# Side-chain changes in a nanobody against ribosomal protein L31e

The surface this nanobody covers is a helical stretch of its target, together with neighbouring loops and strands, and it mixes hydrophobic, polar and charged side chains. The target is 50S ribosomal protein L31e from an unclassified Candidatus Bathyarchaeota archaeon, or possibly one domain of it. All structures and binding effects here come from computation, and none is an experimental measurement.

Target sequence: MSLVMVRIPKKIAKQWVLRHEKDGLDEYNISIFLKLQYELKNYELTPERLLLFTMHFQKRGGQPMRAKLWVRERKINDVVELILIRAHAEPL

Starting nanobody: QVQLVESGGGSVQAGGSLRLSCAASGKTGKMNAAGWFRQAPGKEREGVAALASDGVFTYYADSVKGRFTVSLDNAKNTVYLQMNSLKPEDTALYYCAAAFGEYEGNFRDGPTLYWGQGTQVTVSA

A model of the two together, with the target as the first chain:
């Protein structure tokens, strides 16, 4: 099995992820989500050749949310790097 | 340092049920997310189910939705897969995967996903 690594750029972490902490997101649960969903092959390939993941999430008692996560896949030897390029979340 | 051990596999008739367990040993911290995968002979490995311990996400493959339930017991550091209404096409080697722990400064590459060795499930027609 390949080693899968997730990279969340500092700009996205400090701006988008922190904005959605109230909705239940953090870098840790996004990273785990992406690793699991990649191994599950639960994503779409976009025309830009990015992987598009859909994450349904909800903090207890909070607004149900849906995020779209655009990810660049880079394979180097036995390592797969998943780089979060763009993210957007909306109420369900 | 972290070992995941699956158990609960075996042979059953179509329509039967099995419950798989995946227990973590070693110094791990909290199991924050886990998933189940399977591989049948001559086929590619496929995902079955996954969840986050805090409930932020849950996933089921369409082929098992409504029949399988994934759950996690943090007190035992164990993830379960309850498999009901089993079909011959569910025959496979089932693997668990899990992520553990508190942030200890390894977020540069994200949390590590650990894998079990697998447990065989065989469903007879």
């Amino acid at each position: 099995m390949s080693l899968v690594m997730v990279r969340i750029p500092k700009k996205i972490a400090k701006q988008w992820v922190l904005r959605h902490e109230k909705d239940g997101l953090d870098e840790y649960n996004i990273s785990i989500f992406l690793k699991l969903q990649y191994e599950l092959k639960n994503y779409e390939l976009t025309p830009e050749r990015l992987l598009l993941f859909t994450m349904h999430f909800q903090k207890r008692g909070g607004q149900p949310m849906r995020a779209k996560l655009w990810v660049r896949e880079r394979k180097i030897n036995d390592v797969v790097e998943l780089i979060l390029i763009r993210a957007h979340a909306e109420p369900l | 340092q972290v070992q995941l051990v699956e158990s609960g596999g075996g042979s059953v008739q179509a329509g039967g049920s099995l419950r798989l367990s995946c227990a973590a040993s070693g110094k791990t911290g909290k199991m924050n997310a886990a998933g189940w995968f399977r591989q049948a002979p001559g086929k590619e490995r496929e995902g079955v189910a996954a969840l986050a311990s805090d409930g932020v996400f849950t996933y089921y493959a369409d082929s098992v939705k409504g029949r399988f339930t994934v759950s996690l017991d943090n007190a035992k550091n164990t993830v379960y897969l309850q498999m009901n209404s089993l079909k011959p096409e569910d025959t496979a080697l089932y693997y668990c995967a899990a992520a553990f722990g508190e942030y200890e400064g390894n977020f540069r590459d994200g949390p590590t996903l650990y894998w079990g060795q697998g447990t065989q499930v065989t469903v007879s027609a």

Residues are numbered sequentially along each chain, not by an antibody scheme. Each variant is made from and compared with the baseline, the best design up to that point. The first baseline is the starting nanobody, which cannot be placed on the target with confidence.

## Phe57Ser and Gly101Pro

Combining Phe57Ser in CDR2 with Gly101Pro in CDR3 ranks worse. One change removes an aromatic ring and the other stiffens a flexible backbone. Neither design has a reliable placement, so contacts cannot explain the result, and the baseline stands.

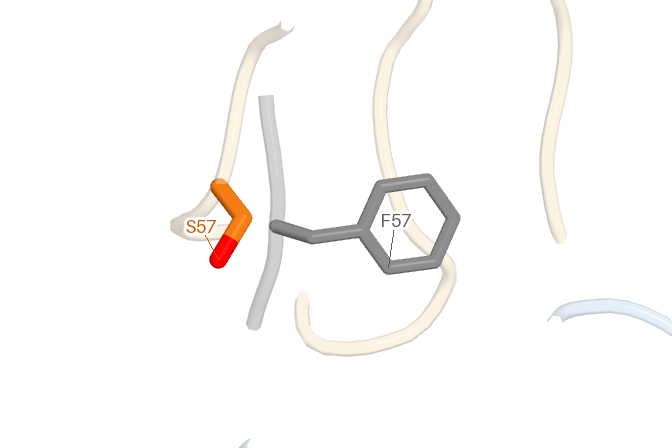
Phe57Ser, with the old binder laid onto the new pose and no target residue near enough to draw; close-ups show the old side chain in gray, the new in orange and target residues in blue. Only one of the repeated predictions is pictured each time, with dashes for its possible hydrogen bonds; a bond that most other predictions lack is treated as absent in the text.

## Ala33Pro

Ala33Pro in CDR1 is predicted to be harmful and is dropped. Proline restricts the backbone and removes its amide hydrogen, which may not suit this loop, but the binding position is uncertain with either residue.

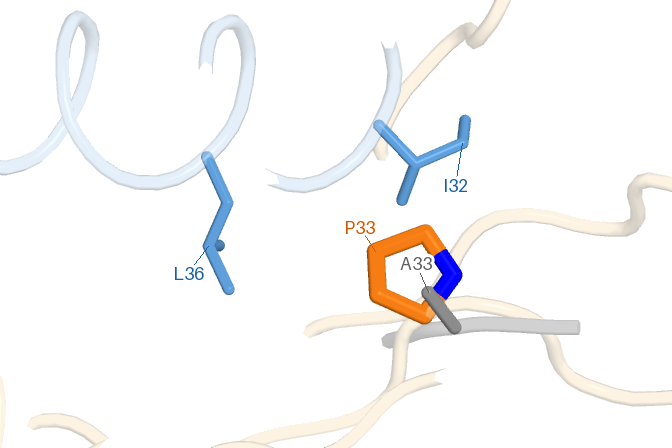
Ala33Pro, with the target's Ile32 and Leu36.

## Gly35Asn

Predicted binding is weaker with Gly35Asn, also in CDR1. It puts a polar amide where there was no side chain. With no trustworthy pose before or after, the cause is unclear, and glycine stays.

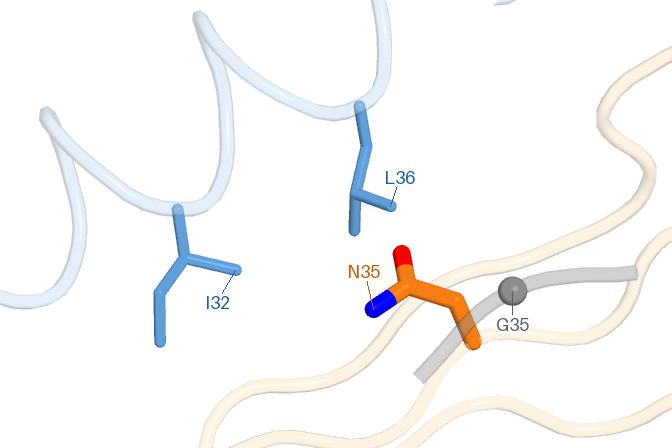
Gly35Asn, with the target's Ile32 and Leu36.

## Phe107Val and Leu113Arg

The CDR3 pair Phe107Val and Leu113Arg ranks worse and is set aside. It shrinks one hydrophobic side chain and replaces another with a positive charge. The placement remains unresolved, and neither change can be singled out.

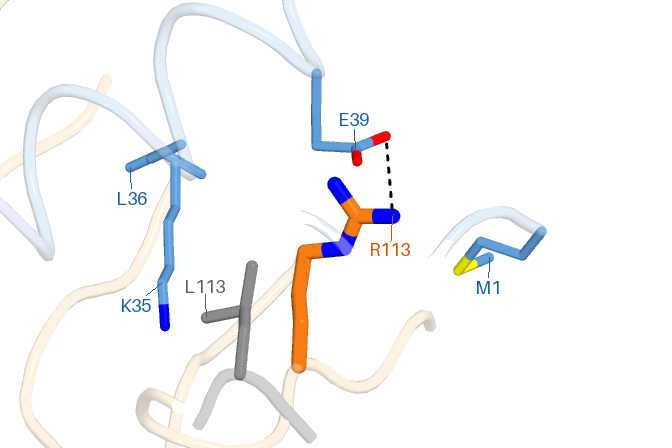
Leu113Arg, with the target's Met1, Lys35, Leu36 and Glu39.

## Phe57Ile and Phe107Leu

With Phe57Ile in CDR2 and Phe107Leu in CDR3, the nanobody is predicted to bind far better, and this variant becomes the baseline. Both rings give way to smaller aliphatic side chains that remain hydrophobic. A credible pose now emerges, yet neither new residue touches the target consistently. The benefit may be indirect, perhaps through loop shape, and it belongs to the pair.

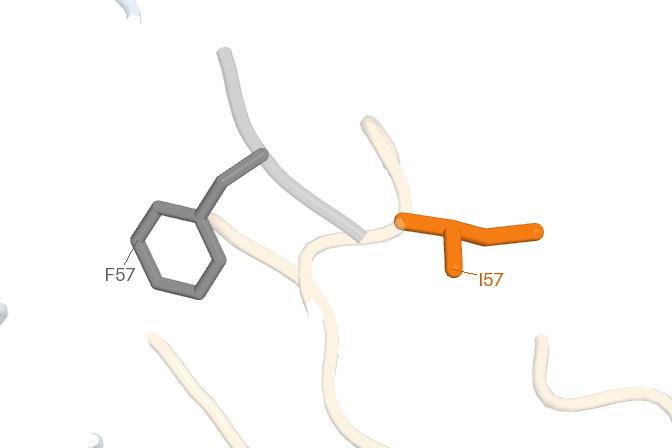
Phe57Ile, with the old binder laid onto the new pose and no target residue near enough to draw.

## Thr58Ser and Leu113Val

Thr58Ser in CDR2 with Leu113Val in CDR3 ranks far worse. In the baseline, Thr58 hydrogen-bonds to the target's Gln37 and Leu113 rests against its Leu36. The variant has no dependable pose and is dropped. Serine keeps the hydroxyl but is less constrained, while valine has less reach than leucine, so either could loosen the fit.

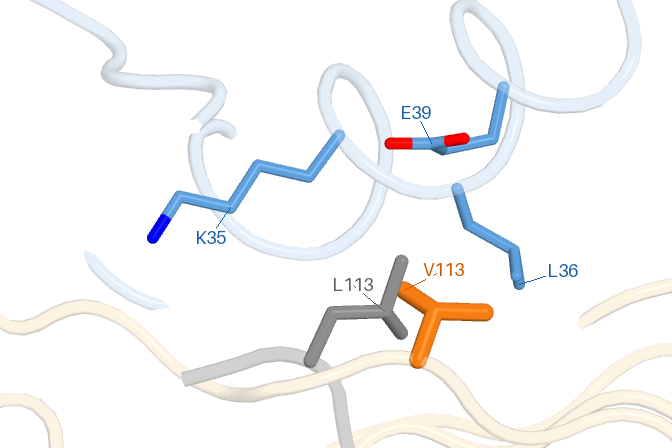
Leu113Val, with the target's Lys35, Leu36 and Glu39.

## Asn32Leu and Leu113Asp

Predicted binding is far weaker with Asn32Leu in CDR1 and Leu113Asp in CDR3. The baseline sets Asn32 against the target's Ile32 and Leu113 against its Leu36, whereas the variant cannot be placed reliably. A carboxylate beside Leu36 is a plausible cost, though losing the CDR1 amide may also matter. Neither change is kept.

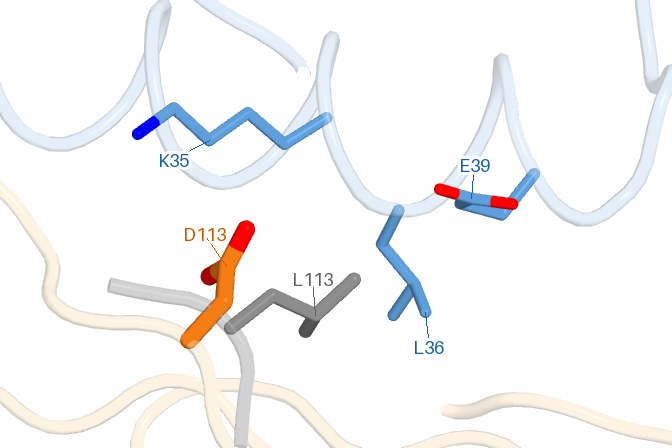
Leu113Asp, with the variant laid onto the earlier pose beside the target's Lys35, Leu36 and Glu39.

## Ala99Leu

Ala99Leu in CDR3 is predicted to be very harmful on this baseline and is not adopted. Alanine's methyl group touches the target's Ile32, and with leucine the pose becomes uncertain. Hydrophobic chemistry should suit that neighbour, so the larger side chain may lack room in the present arrangement of loops.

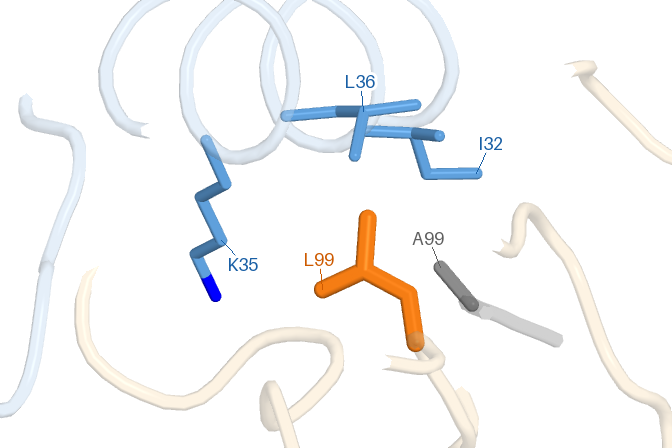
Ala99Leu, with the target's Ile32, Lys35 and Leu36.

## Ala34Pro and Gly110Asn

The variant carrying Ala34Pro in CDR1 and Gly110Asn in CDR3 ranks far worse and is discarded. Ala34 only grazes the target's Leu36, as Gly110 does its Lys35, yet replacing them leaves no well-defined pose. Such light contacts explain little. Both changes narrow the backbone's options, which could disturb the loops.

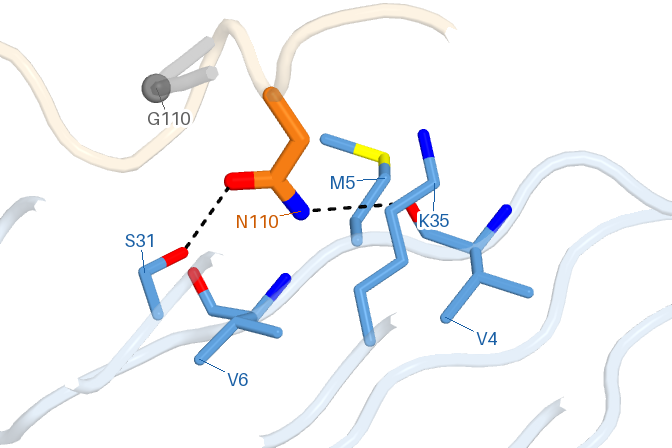
Gly110Asn, with the target's Val4, Met5, Val6, Ser31 and Lys35.

## Gly110Tyr and Leu113Glu

Gly110Tyr and Leu113Glu, both in CDR3, are together predicted to bind far worse, so the baseline holds. A bulky ring replaces the glycine that brushes the target's Lys35, and an acid replaces the leucine lying against its Leu36. The variant has no convincing placement. Crowding, lost hydrophobic contact or both could be responsible.

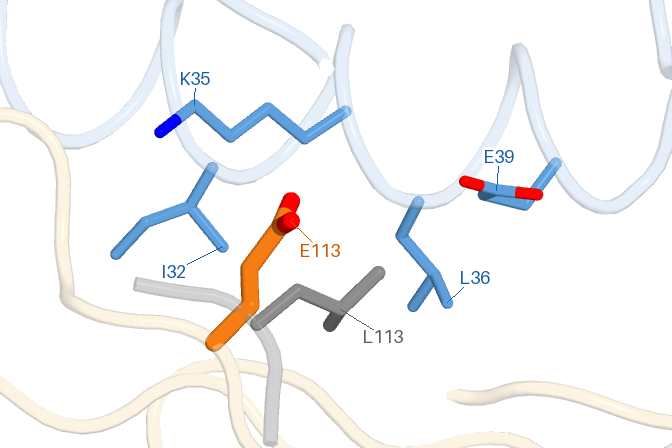
Leu113Glu, with the variant laid onto the earlier pose beside the target's Ile32, Lys35, Leu36 and Glu39.

## Asn32Asp

Asn32Asp in CDR1 ranks far worse and is rejected. Asparagine lies against the target's Ile32, while aspartate instead touches and hydrogen-bonds to its Tyr28. The two side chains are almost the same size, so charge is a likely issue: the new bond may not repay the cost of stripping water from a carboxylate near hydrophobic residues.

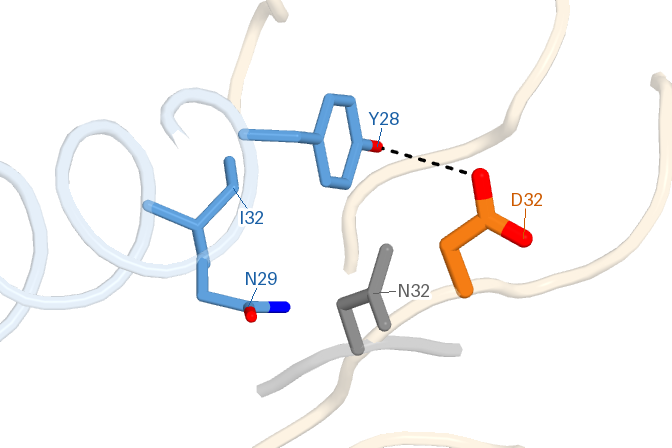
Asn32Asp, with the target's Tyr28, Asn29 and Ile32.

## Tyr59Leu and Tyr103Gln

Predicted binding becomes much weaker with Tyr59Leu in CDR2 and Tyr103Gln in CDR3. In the baseline, Tyr59 covers the target's Leu40 and Asn42, and Tyr103 meets its Tyr28. Without these rings the pose is no longer secure. Their broad faces may help seat the nanobody at both ends of the helical stretch, though their separate contributions are unknown. Both tyrosines stay.

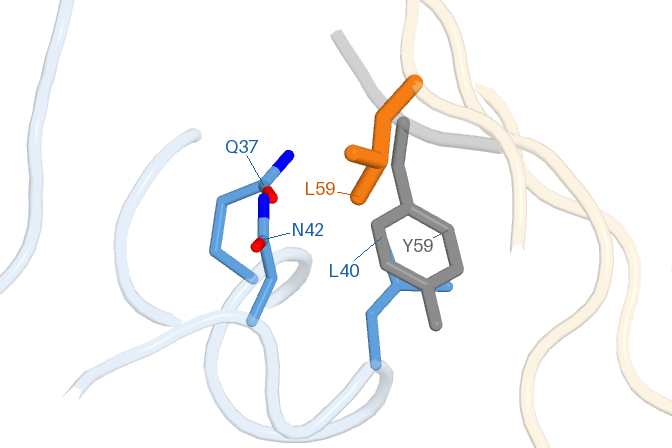
Tyr59Leu, with the variant laid onto the earlier pose beside the target's Gln37, Leu40 and Asn42.

## Pro111Val

Pro111Val in CDR3 is predicted to be helpful and enters the baseline. Proline contacts the target's Tyr28, Ser31 and Ile32. Valine sits against Ile32 and Lys35, and keeps the backbone hydrogen bond to Lys35. Its branched hydrocarbon plausibly suits both the isoleucine and the lysine's aliphatic stem.

Elsewhere, the binder's Asn32 gains contact and a hydrogen bond with the target's Tyr28, which may contribute. Framework Arg45 also comes near the target's Lys41, a possible repulsion that does not cancel the gain.

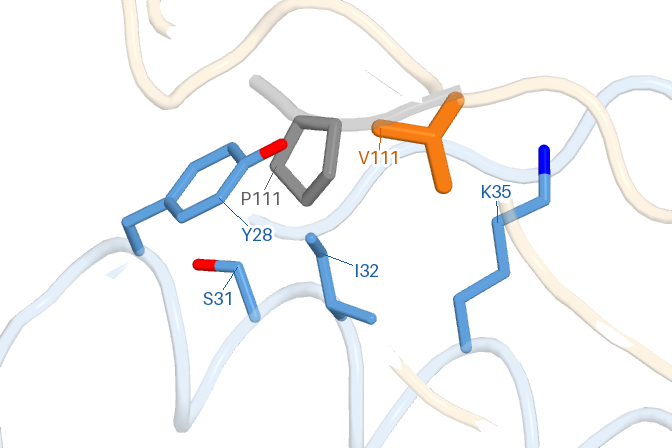
Pro111Val, with the target's Tyr28, Ser31, Ile32 and Lys35.

## Ala52Asn and Ala99Leu

Ala52Asn in CDR2 with Ala99Leu in CDR3 ranks better, and both are carried forward. Position 52 trades contact with the target's Phe33 for a hydrogen bond to the backbone of its Asn29. Position 99 moves from the target's Ile32 to Lys35 and Leu36, where leucine can cover nonpolar surface.

The binder's Asp54 takes over from Ser53 in hydrogen-bonding to the target's Asn29, and Ser53 loses touch with it. Leu107 reaches the target's Met5, while Tyr59 leaves its Phe33. Since Ala99Leu alone ranks far worse on the earlier baseline, its effect appears to depend on context. Val111, Asn52 or both may let it fit.

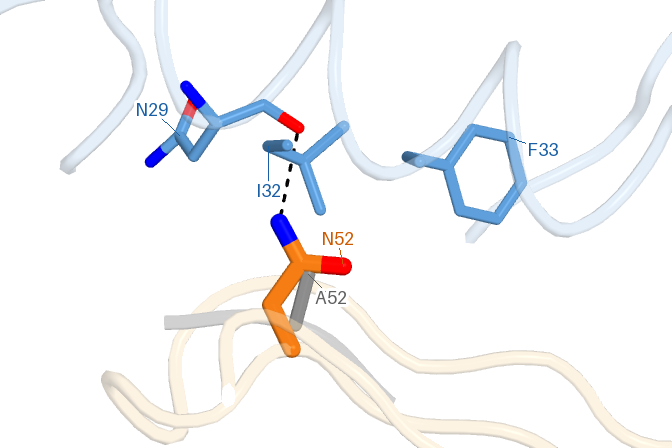
Ala52Asn, with the target's Asn29, Ile32 and Phe33.

## Val111Arg

With Val111Arg in CDR3, the nanobody is predicted to bind worse, so valine stays. Valine nestles against the target's Ile32 and Lys35, whereas arginine finds no lasting partner, perhaps because Lys35 repels it. The binder's Leu99 shifts from Lys35 and Leu36 to Ile32, and Leu107 loses the target's Met5. A new contact between the binder's Ala33 and the target's Leu36 evidently does not compensate.

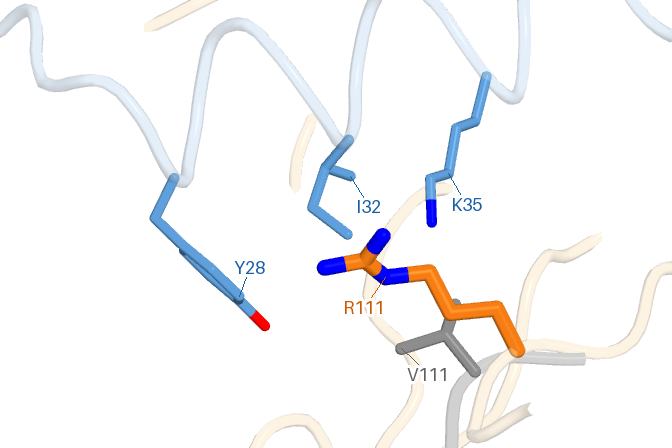
Val111Arg, with the target's Tyr28, Ile32 and Lys35.

## Leu99Ile

Leu99Ile in CDR3 ranks far worse and is not kept. Both isomers contact the target's Lys35 and Leu36, so local contacts do not explain the size of the drop. Branching nearer the backbone may reshape the loop. Consistent with a shift, the binder's Leu107 leaves the target's Met5, while Tyr59 regains its Phe33.

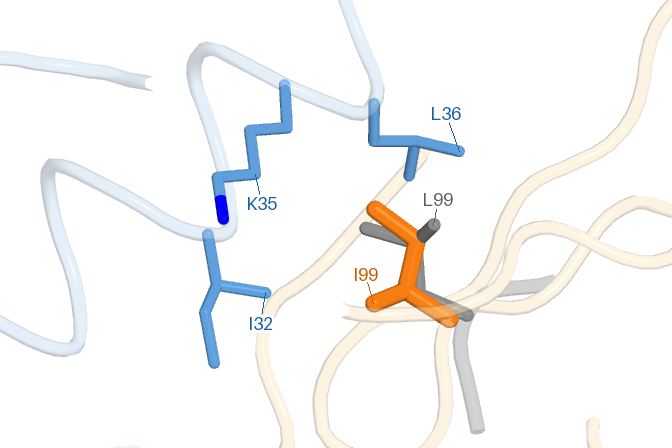
Leu99Ile, with the target's Ile32, Lys35 and Leu36.

## Leu113Tyr

Leu113Tyr in CDR3 is predicted to be very harmful, and leucine is retained. Leu113 by now lies against the target's Glu39, and tyrosine does the same. The differences are elsewhere: Leu107 loses the target's Met5 and Val111 loses its Ile32, while Ala33 and Tyr59 pick up its Leu36 and Phe33, respectively. The larger ring may push CDR3 out of position.

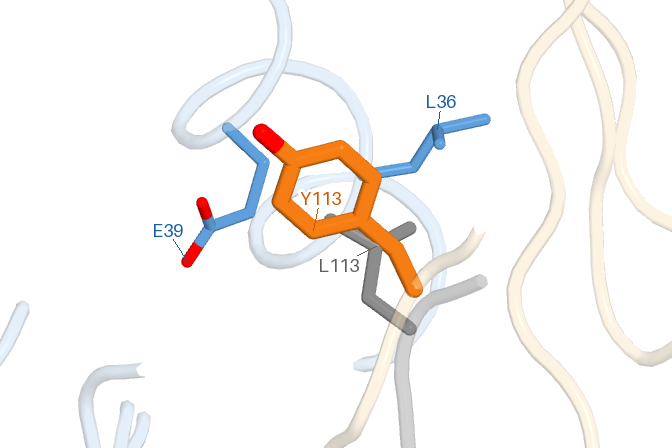
Leu113Tyr, with the target's Leu36 and Glu39.

## Arg108Trp

Arg108Trp in CDR3 is predicted to be harmless, ranking about level with the baseline, and is not adopted. Arginine just skims the target's Met5, while tryptophan settles against Met5 and Ser31. The binder's Asn52 and Tyr59 gain the target's Phe33, and Ala97 gains its Leu40. However, Leu107 loses Met5 and Tyr59 loses the target's Gln37, so the gains and losses may cancel.

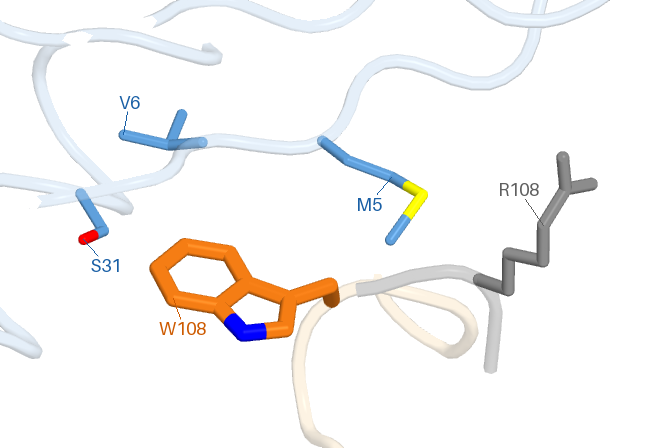
Arg108Trp, with the old binder laid onto the new pose beside the target's Met5, Val6 and Ser31.

## The resulting design

The best design carries Ala52Asn, Phe57Ile, Ala99Leu, Phe107Leu and Pro111Val. It ranks far better than the start, and its interface is predicted with confidence.

Final nanobody: QVQLVESGGGSVQAGGSLRLSCAASGKTGKMNAAGWFRQAPGKEREGVAALNSDGVITYYADSVKGRFTVSLDNAKNTVYLQMNSLKPEDTALYYCAALFGEYEGNLRDGVTLYWGQGTQVTVSA

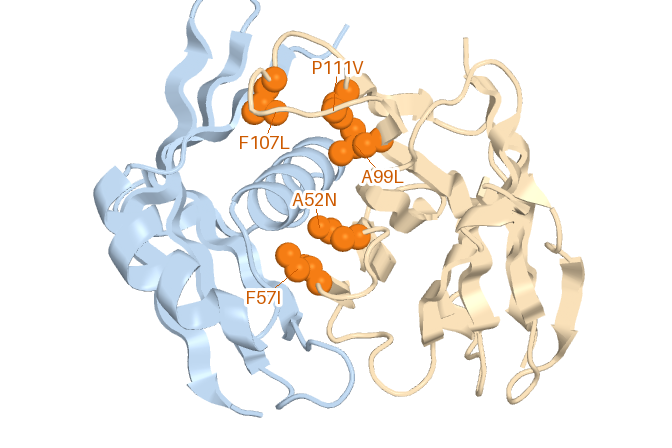
The whole final complex, with the target in pale blue, the binder in pale orange and side chains that differ from the start as orange spheres.

## What this target wants from a binder

The predictions favor aliphatic side chains along the target's helix: Val111 against Ile32 and Lys35, Leu99 against Lys35 and Leu36, and Leu113 against Glu39. Shape and context matter, since isoleucine cannot stand in at 99 and leucine there is tolerated only alongside other changes. In the final model, Ile57 fits among the target's Leu25, Asn29, Phe33 and Met55, and Leu107 reaches its Met5.

Aromatic and polar groups surround this core. The binder's Tyr103 meets the target's Tyr28 and Ser31, Tyr59 meets Gln37 and Asn42, and framework Phe37 and Trp115 cover Leu40. Neutral Asn32 hydrogen-bonds to the target's Tyr28, while Asn52 and Asp54 engage its Asn29. The backbones of the binder's Val56, Thr58 and Gly47 bond to the target's Gln58, His56 and Asn42, respectively. Many of these contacts are modelled without being tested individually.

The predictions argue against an acid at binder position 32, arginine at 111 and tyrosine at 113. Charged or smaller residues at 113, replacements for Gly110 and loss of the two tyrosines also fare poorly, though only in combined changes. Added bulk or a new hydrogen bond is not enough by itself: the favored design pairs closely fitting hydrophobic side chains on the helix with polar partners at its rim.